Q: The target is eukaryotic translation initiation factor 4E type 3 from Wallemia.

Target sequence: MTLKLSTSWTVWGIHRPPSSKIIDYQKDLIKIAGFDSLPAFWNTYAYLKPPSTLPVVTDYQLFRSGVRPVWEDPENIKGGKWILRLRKGIVDQLWEDLLLSIIGCNMVDDINDLCGAVVSIRAAEDIISVWIRREDPDLVNSVRDSIYKSLNQSPSTLEMQFKSNSESLQDKTPQLNTPK

Starting minibinder: MTLEELRDAIKEVYREFKDVLTDEDLERIFLMLLEAKANPGRVNEIGREFLRLARRKVAEKERRERERQ

Predicted structure:
């Protein structure tokens, strides 16, 4: 129908070499591309490398434009994230399915409630997280169900854990995109 | 064919033939991906539809290059 998307999106990346310490995550973020239309989406999507080919300790982040992919952003700080911890070998297919559902507007009724999604390549596992603006139980549960549907998975085949940003502040643990 | 194979094929056609893909083509192939994702039993049918589109774009690109030479 329309070629404009319901909102603008920004794709970010960050790579943290194993020997380095990141003092300020926000300074190391790199904006890869932005898009607000299907043609622009294709010109980004067709050229993104599969996450599994990225160096260990690398993230891609897809967030609504204007929302930074850090928990301190005003859009993120009162919300939380659904976390999927994945054995090696399956992240690419799941990430692709999630991207298509996000851009196809199959995740939430109000697009503003979806902040973004992150894929993180780590040594022993890969992690996908879906960030939402609010932690209302109805929204949290609706997003969980949408993730399972988007990935053709169920609780018996894929475990997910919700982490509230309010609870993470009480832990005094830095919680940018993923634990180390 | 699998959904992953269809996605890879579509990305390859985009990268090689984006100069002859119309905005309507881009919308159509996105919808093909969404449909194939929602209905795994239809992936082969959707793949054949995609290949017919891709063949038309190969022919269009070859025609344009002959006319420019």
């Amino acid at each position: 129908m329309t070629l404009k998307l319901s909102t603008s999106w920004t794709v970010w990346g960050i790579h943290r070499p194993p020997s380095s310490k990141i003092i300020d995550y926000q300074k190391d973020l790199i904006k890869i591309a932005g898009f607000d239309s299907l043609p622009a989406f294709w010109n980004t999507y067709a050229y993104l490398k599969p996450p599994s080919t990225l160096p260990v300790v690398t993230d891609y982040q897809l967030f609504r434009s204007g929302v930074r992919p850090v928990w301190e952003d005003p859009e993120n700080i009162k919300g939380g994230k659904w976390i999927l911890r994945l054995r090696k070998g399956i992240v690419d297919q799941l990430w692709e399915d999630l991207l298509l559902s996000i851009i196809g507007c199959n995740m939430v009724d109000d697009i503003n409630d979806l902040c973004g999604a992150v894929v993180s390549i780590r040594a022993a596992e890969d992690i996908i997280s879906v960030w939402i603006r609010r932690e209302d139980p109805d929204l949290v549960n609706s997003v969980r169900d949408s993730i399972y549907k988007s990935l053709n998975q169920s609780p018996s085949t894929l475990e997910m854990q919700f982490k509230s940003n309010s609870e993470s502040l009480q832990d005094k643990t830095p919680q940018l995109n993923t634990p180390k | 064919m699998t959904l992953e194979e269809l996605r890879d094929a579509i990305k390859e056609v985009y990268r090689e033939f984006k100069d002859v893909l119309t905005d309507e083509d881009l919308e159509r192939i996105f919808l093909m991906l969404l449909e194939a994702k929602a209905n795994p039993g239809r992936v082969n049918e959707i793949g054949r539809e995609f290949l017919r589109l891709a063949r038309r774009k190969v022919a269009e690109k070859e025609r344009r290059e002959r006319e420019r030479q």

A: Every structure and binding effect here is a computed prediction, not a measurement.

Q: The first mutant is F30Y. In the binder's second helix, F30 rests against target L38, F41, W42, L100, I103 and G104. Is the change predicted to make the binder stickier?

A: No, less sticky, so the starting design remains the reference. Y30 hydrogen-bonds to the backbone of target L100 and G104 but loses F41 and W42. Accommodating the hydroxyl may draw the ring away from those aromatic neighbours.

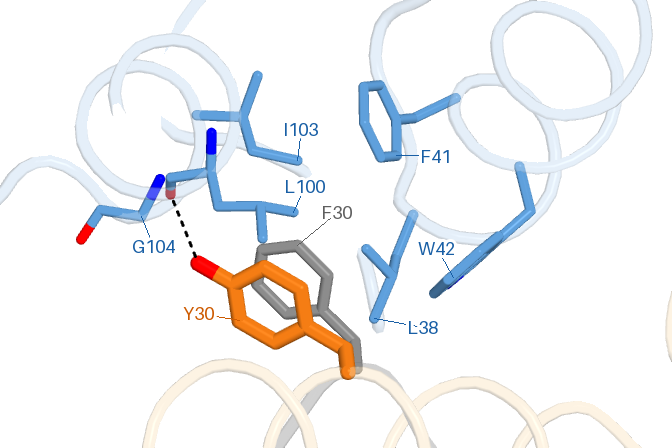
F30Y with target L38, F41, W42, L100, I103 and G104, showing the old side chain in gray, the new in orange and target residues in blue. In every panel, a dashed line is a polar contact in that particular model; only those that persist from model to model count as bonds in the text.

Q: Binder L26, in the same helix, touches target P39 and W42, and its backbone hydrogen-bonds to W42. Is L26I expected to be a poorer binder than the reference?

A: Yes, far poorer, and no reliable bound structure emerges. Isoleucine is just as hydrophobic but branches next to the backbone, so this spot probably needs leucine's shape.

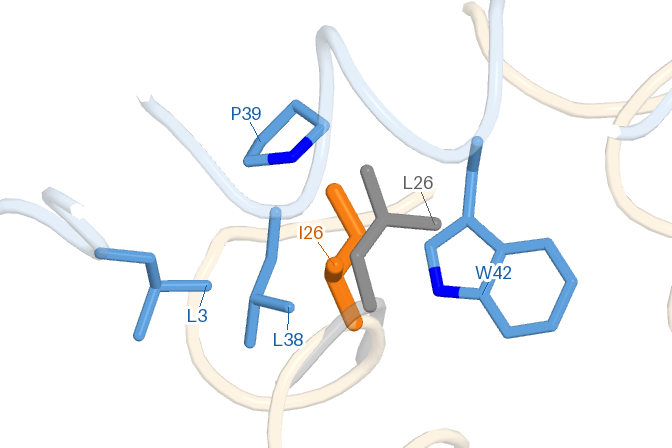
L26I with target L3, L38, P39 and W42.

Q: In the binder's first helix, K11 lies against target Y45 and A46 and forms a salt bridge with E96. Would you label K11M a predicted gain, loss or neutral?

A: A large loss, with the binder's placement left uncertain. Methionine resembles lysine's greasy stem but has no charge, which suggests that pairing with target E96 matters.

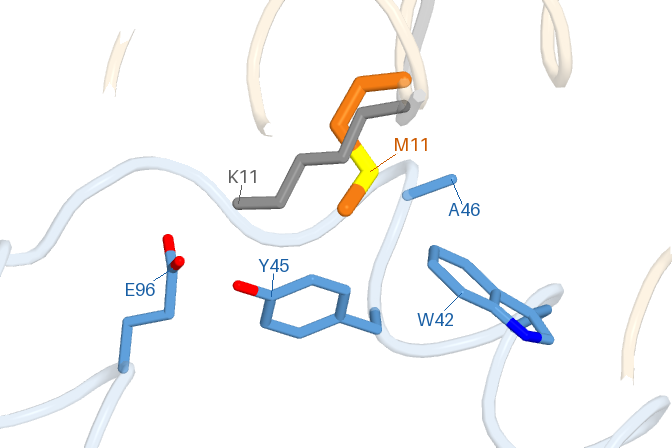
K11M with target W42, Y45, A46 and E96.

Q: Binder R15 touches target A46 and Y47 and hydrogen-bonds to the A46 backbone, while binder L33 touches target W42 and L100. Would R15S/L33I lose grip in the model?

A: Yes, its grip loosens greatly, and the complex cannot be modelled with confidence. Serine lacks arginine's reach, and isoleucine suits a helix less well than leucine, but the two effects cannot be separated.

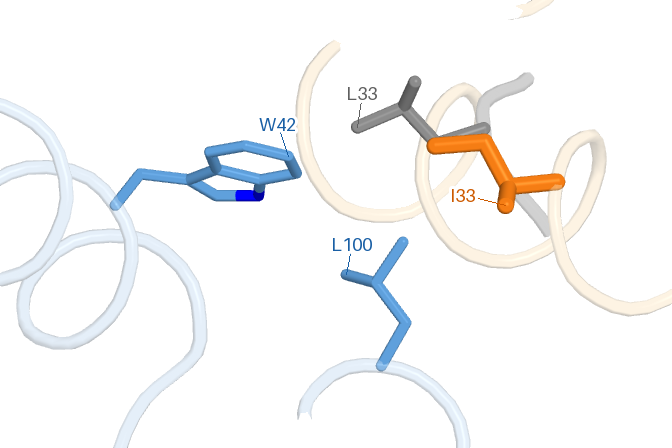
L33I with target W42 and L100.

Q: Binder L34, in the second helix, touches only target L100. Assume L34F is introduced. Is binding predicted to drop?

A: Yes, steeply. F34 leaves target L100 and meets N106 instead. The rigid ring may be too bulky to settle where leucine sits.

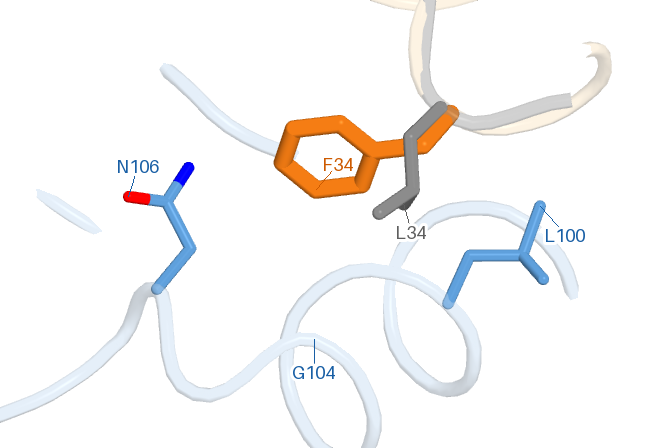
L34F with target L100, G104 and N106.

Q: R15F/L34M replaces the binder arginine that meets target A46 and Y47 and the leucine that meets L100. Should it count as a predicted gain of binding?

A: No, it loses heavily and has no dependable docked position. Phenylalanine cannot supply arginine's hydrogen bond, though methionine could also contribute to the loss.

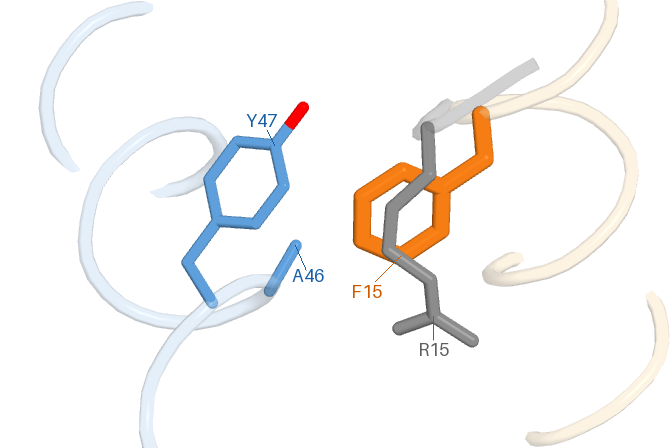
R15F with target A46 and Y47.

Q: In the binder's first helix, Y14 contacts target W42, N43, A46 and Y47, with hydrogen bonds to N43, including its backbone. Does Y14F make the modelled binder stickier?

A: No, far less sticky, with no trustworthy complex. Only the hydroxyl is removed, so its hydrogen bonding to target N43 is probably an anchor.

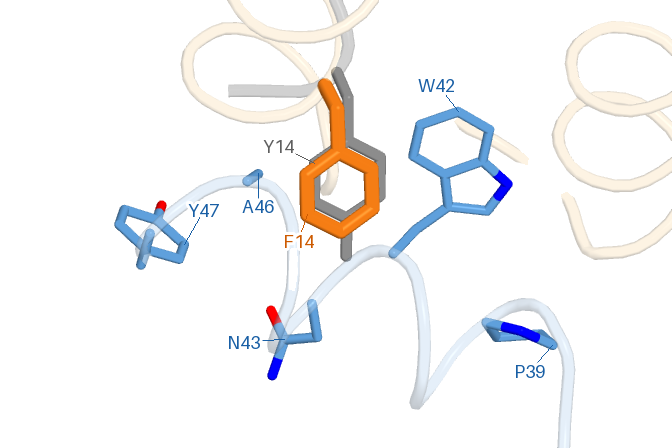
Y14F with target P39, W42, N43, A46 and Y47.

Q: F30E changes the binder ring surrounded by target L38, F41, W42, L100, I103 and G104. Is it a poorer binder by prediction?

A: Yes, much poorer, and where it would sit is unclear. Burying a negative charge among hydrophobic residues is likely costly, and the ring's packing goes too.

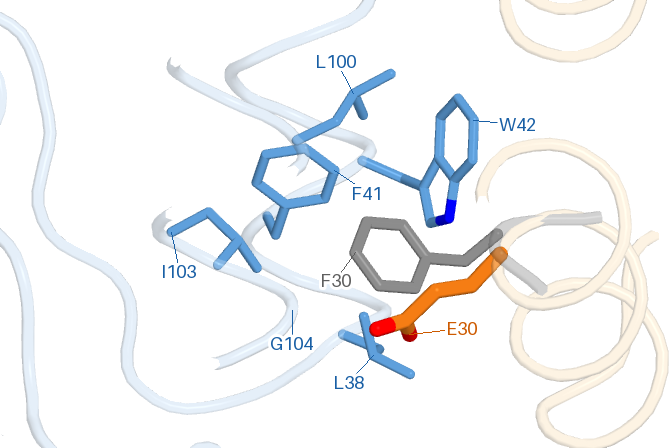
F30E laid onto the earlier design's pose, with target L38, F41, W42, L100, I103 and G104.

Q: R15L alone replaces the binder's contact with target A46 and Y47. Is the computed effect a gain, a loss or neutral?

A: A large loss, without a convincing bound arrangement. This isolates position 15: a hydrophobic side chain does not stand in for arginine, plausibly because it cannot hydrogen-bond to the target's A46 backbone.

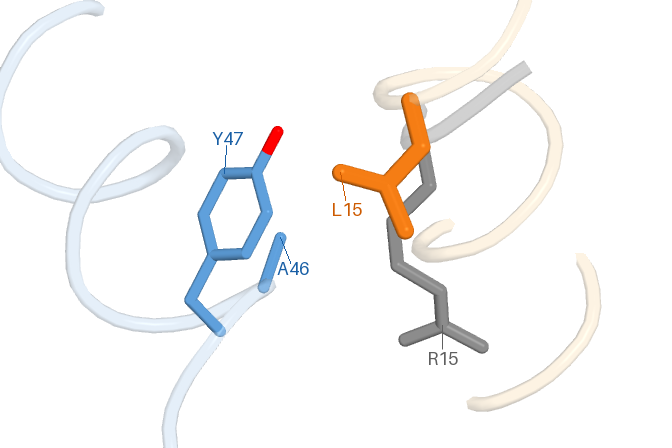
R15L with target A46 and Y47.

Q: E4, near the beginning of the binder's first helix, has no consistent target contact. Would E4M be expected to lose grip?

A: No, its predicted grip tightens, and it becomes the reference. M4 reaches target Q93, while binder K37 loses contact with target L100. The added packing may help, as may removing a negative charge near target D92, E96 and D97.

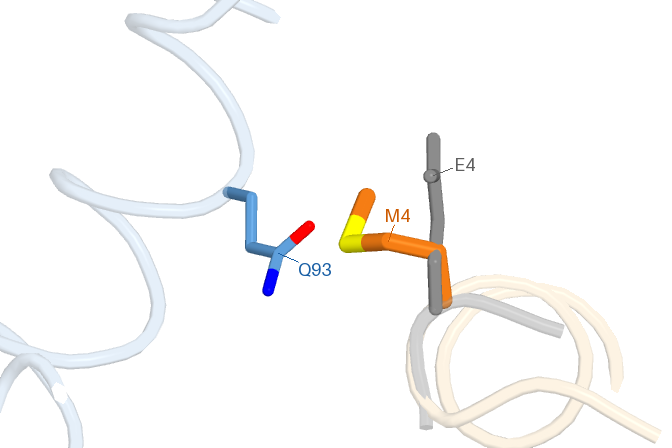
E4M with target Q93.

Q: Assume L33A is added, shortening the binder leucine that lies on target W42 and L100. Is binding predicted to drop?

A: No, it stays about level, and the E4M reference stands. A33 only grazes target L100, and binder L3 picks up target Q93. Leucine's bulk appears dispensable here.

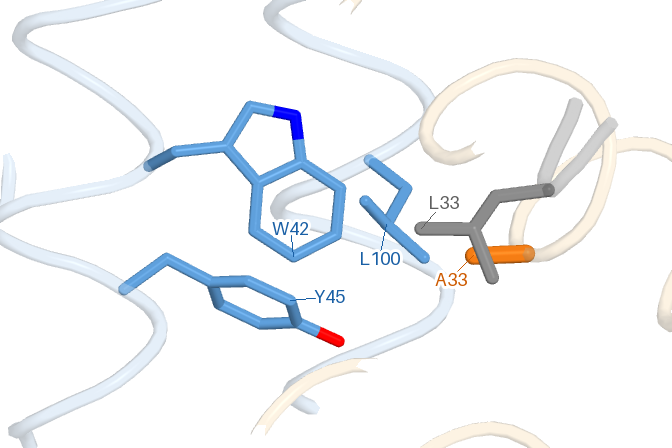
L33A with target W42, Y45 and L100.

Q: L34R puts a positive charge where the binder's leucine touches target L100. Should it be considered a predicted gain of binding?

A: No, a large loss. R34 merely brushes target N106. Binder R7 gains a salt bridge to target E96, but binder F30 and K37 lose target F41 and S150, respectively. A long, charged side chain seems to unsettle the neighbouring packing.

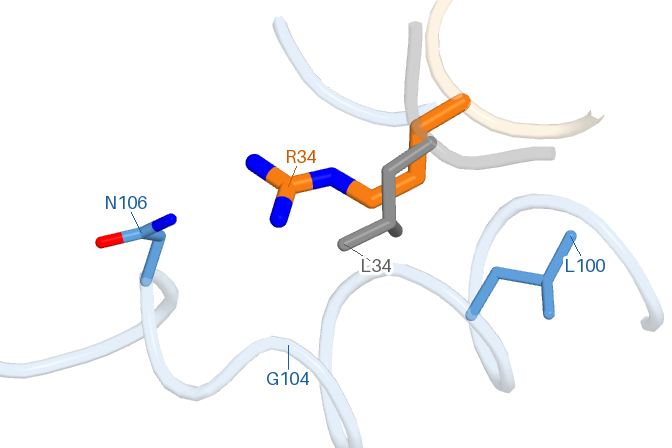
L34R with target L100, G104 and N106.

Q: In the binder's second helix, E27 touches target L3 and L38, and I29 touches target W42. Is E27L/I29M predicted to be stickier?

A: Yes, stickier, and both changes join E4M in the new reference. L27 and M29 keep the same partners. Binder M4 adds target D92, binder L33 adds target Y45, and binder K37 regains target L100 while losing its packing against S150. Leucine plausibly suits two target leucines better than glutamate does, and flexible methionine may fit W42 better, but neither change can be credited alone.

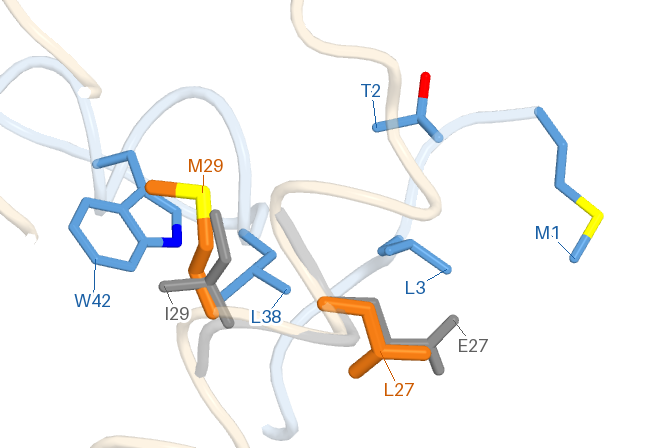
E27L/I29M with target M1, T2, L3, L38 and W42.

Q: F30Y now goes into this reference, where binder F30 still contacts target L38, F41, W42, L100, I103 and G104. Is it expected to be a poorer binder?

A: No, about equivalent, so F30 stays. Y30 again hydrogen-bonds to the backbone of target L100 and G104, but gives up F41, W42 and I103, and binder K37 loses target L100. The contacts do not explain why tyrosine is tolerated now. Evidently the same change can fare differently in a different background.

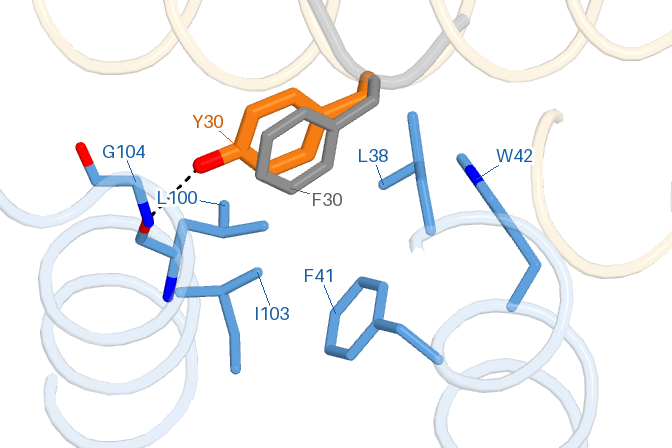
F30Y with target L38, F41, W42, L100, I103 and G104.

Q: Binder R7, in the first helix, touches target E96 and forms a salt bridge with D97. Binder Y14 contacts target W42, N43, A46 and Y47 and hydrogen-bonds to N43. What is the predicted label for R7M/Y14D: gain, loss or neutral?

A: A large loss, with no credible placement on the target. Given the Y14F result, losing the whole tyrosine could be enough, although the share due to R7M is unknown.

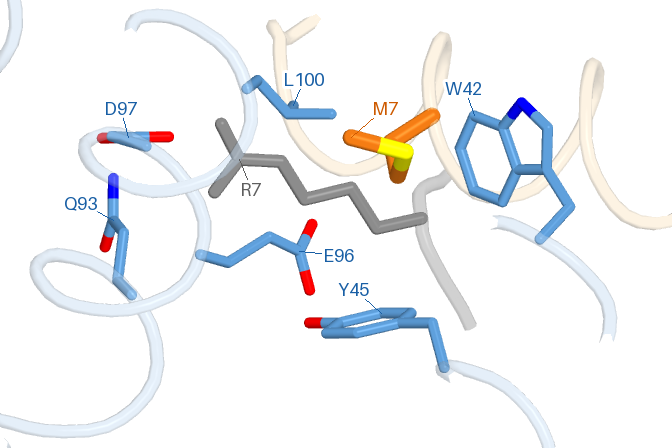
R7M with target W42, Y45, Q93, E96, D97 and L100.

Q: Binder L26 sits against target P39 and W42, while binder A38 makes no lasting target contact. Would L26G/A38S lose grip in the model?

A: Yes, its grip loosens greatly. G26 retains only the backbone hydrogen bond to target W42, S38 still has no steady partner, and binder F30 loses target W42 and G104. Glycine removes packing and can weaken a helix, making it the likelier cause, though it is not isolated.

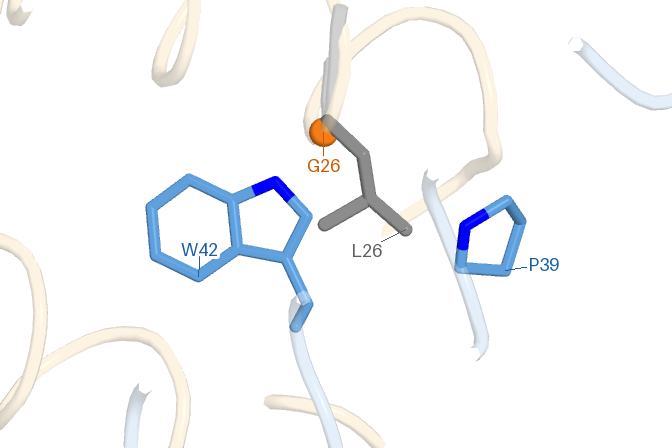
L26G with target P39 and W42.

Q: Binder M4 touches target D92 and Q93, and binder L34 touches target L100. Assume M4R/L34Q is introduced. Is binding predicted to drop?

A: No, it stays about level, and the reference is kept. R4 only skims target D92, while Q34 hydrogen-bonds to the target's L100 backbone. Glutamine may fit where phenylalanine and arginine do not because it is smaller and keeps hold of L100. The two changes could also offset each other.

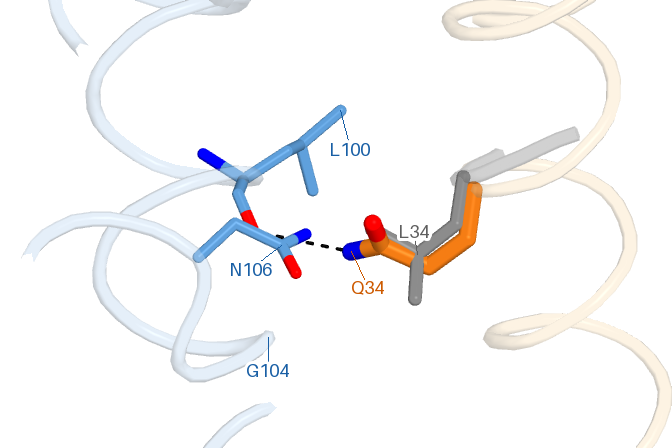
L34Q with target L100, G104 and N106.

Q: R7T replaces the binder arginine that touches target E96 and pairs with D97. Should it count as a predicted gain of binding?

A: No, it is roughly neutral and is not carried forward. T7 still touches target E96 but loses the salt bridge. Binder D23 and K37 gain packing against target L3 and S150, respectively. The bridge to D97 appears dispensable, or those contacts compensate for it.

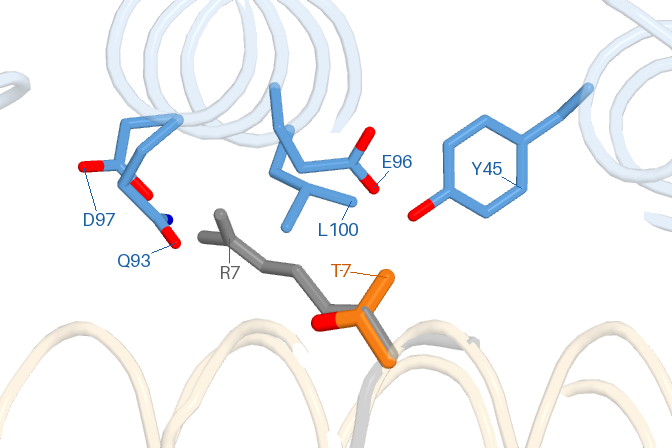
R7T with target Y45, Q93, E96, D97 and L100.

Q: Which design is best overall?

A: The E4M/E27L/I29M mutant, which has a confidently modelled interface and is predicted to bind far better than the starting design.

Final sequence: MTLMELRDAIKEVYREFKDVLTDEDLLRMFLMLLEAKANPGRVNEIGREFLRLARRKVAEKERRERERQ

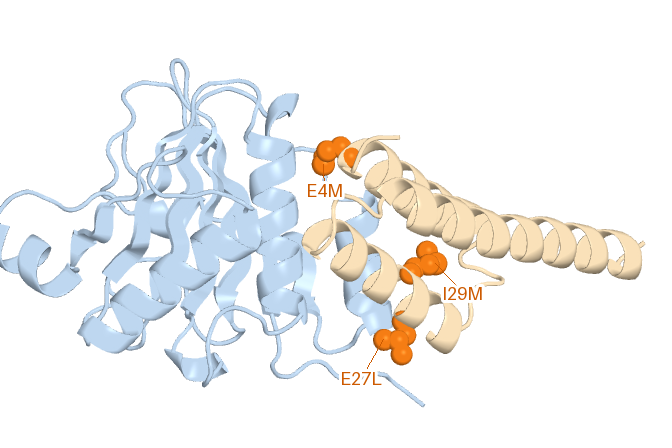
The whole final complex, with the target in pale blue, the binder in pale orange and side chains that differ from the start as orange spheres.

Q: What does this target want from a binder?

A: The predictions favor hydrophobic packing around target W42 and L100, supported by specific polar contacts. On the binder's second helix, that means leucine at 26 against target P39 and W42, and an aromatic ring at 30, with phenylalanine more dependable than tyrosine. Position 34 favors a medium-sized, uncharged side chain that stays with target L100.

On the binder's first helix, the predictions favor Y14 with its hydroxyl for target N43, R15 for the target's A46 backbone, and positively charged K11 for target E96. Binder I10, K18 and K37 also contact the target, but remain untested.

The predicted gains come from around this core: methionine at binder position 4, and leucine at 27 together with methionine at 29. Binder positions 7 and 33 are more forgiving, accepting threonine and alanine, respectively. The predictions argue against isoleucine or, probably, glycine at 26, a negative charge at 30, phenylalanine or arginine at 34, and stripping the polar groups from 11, 14 or 15.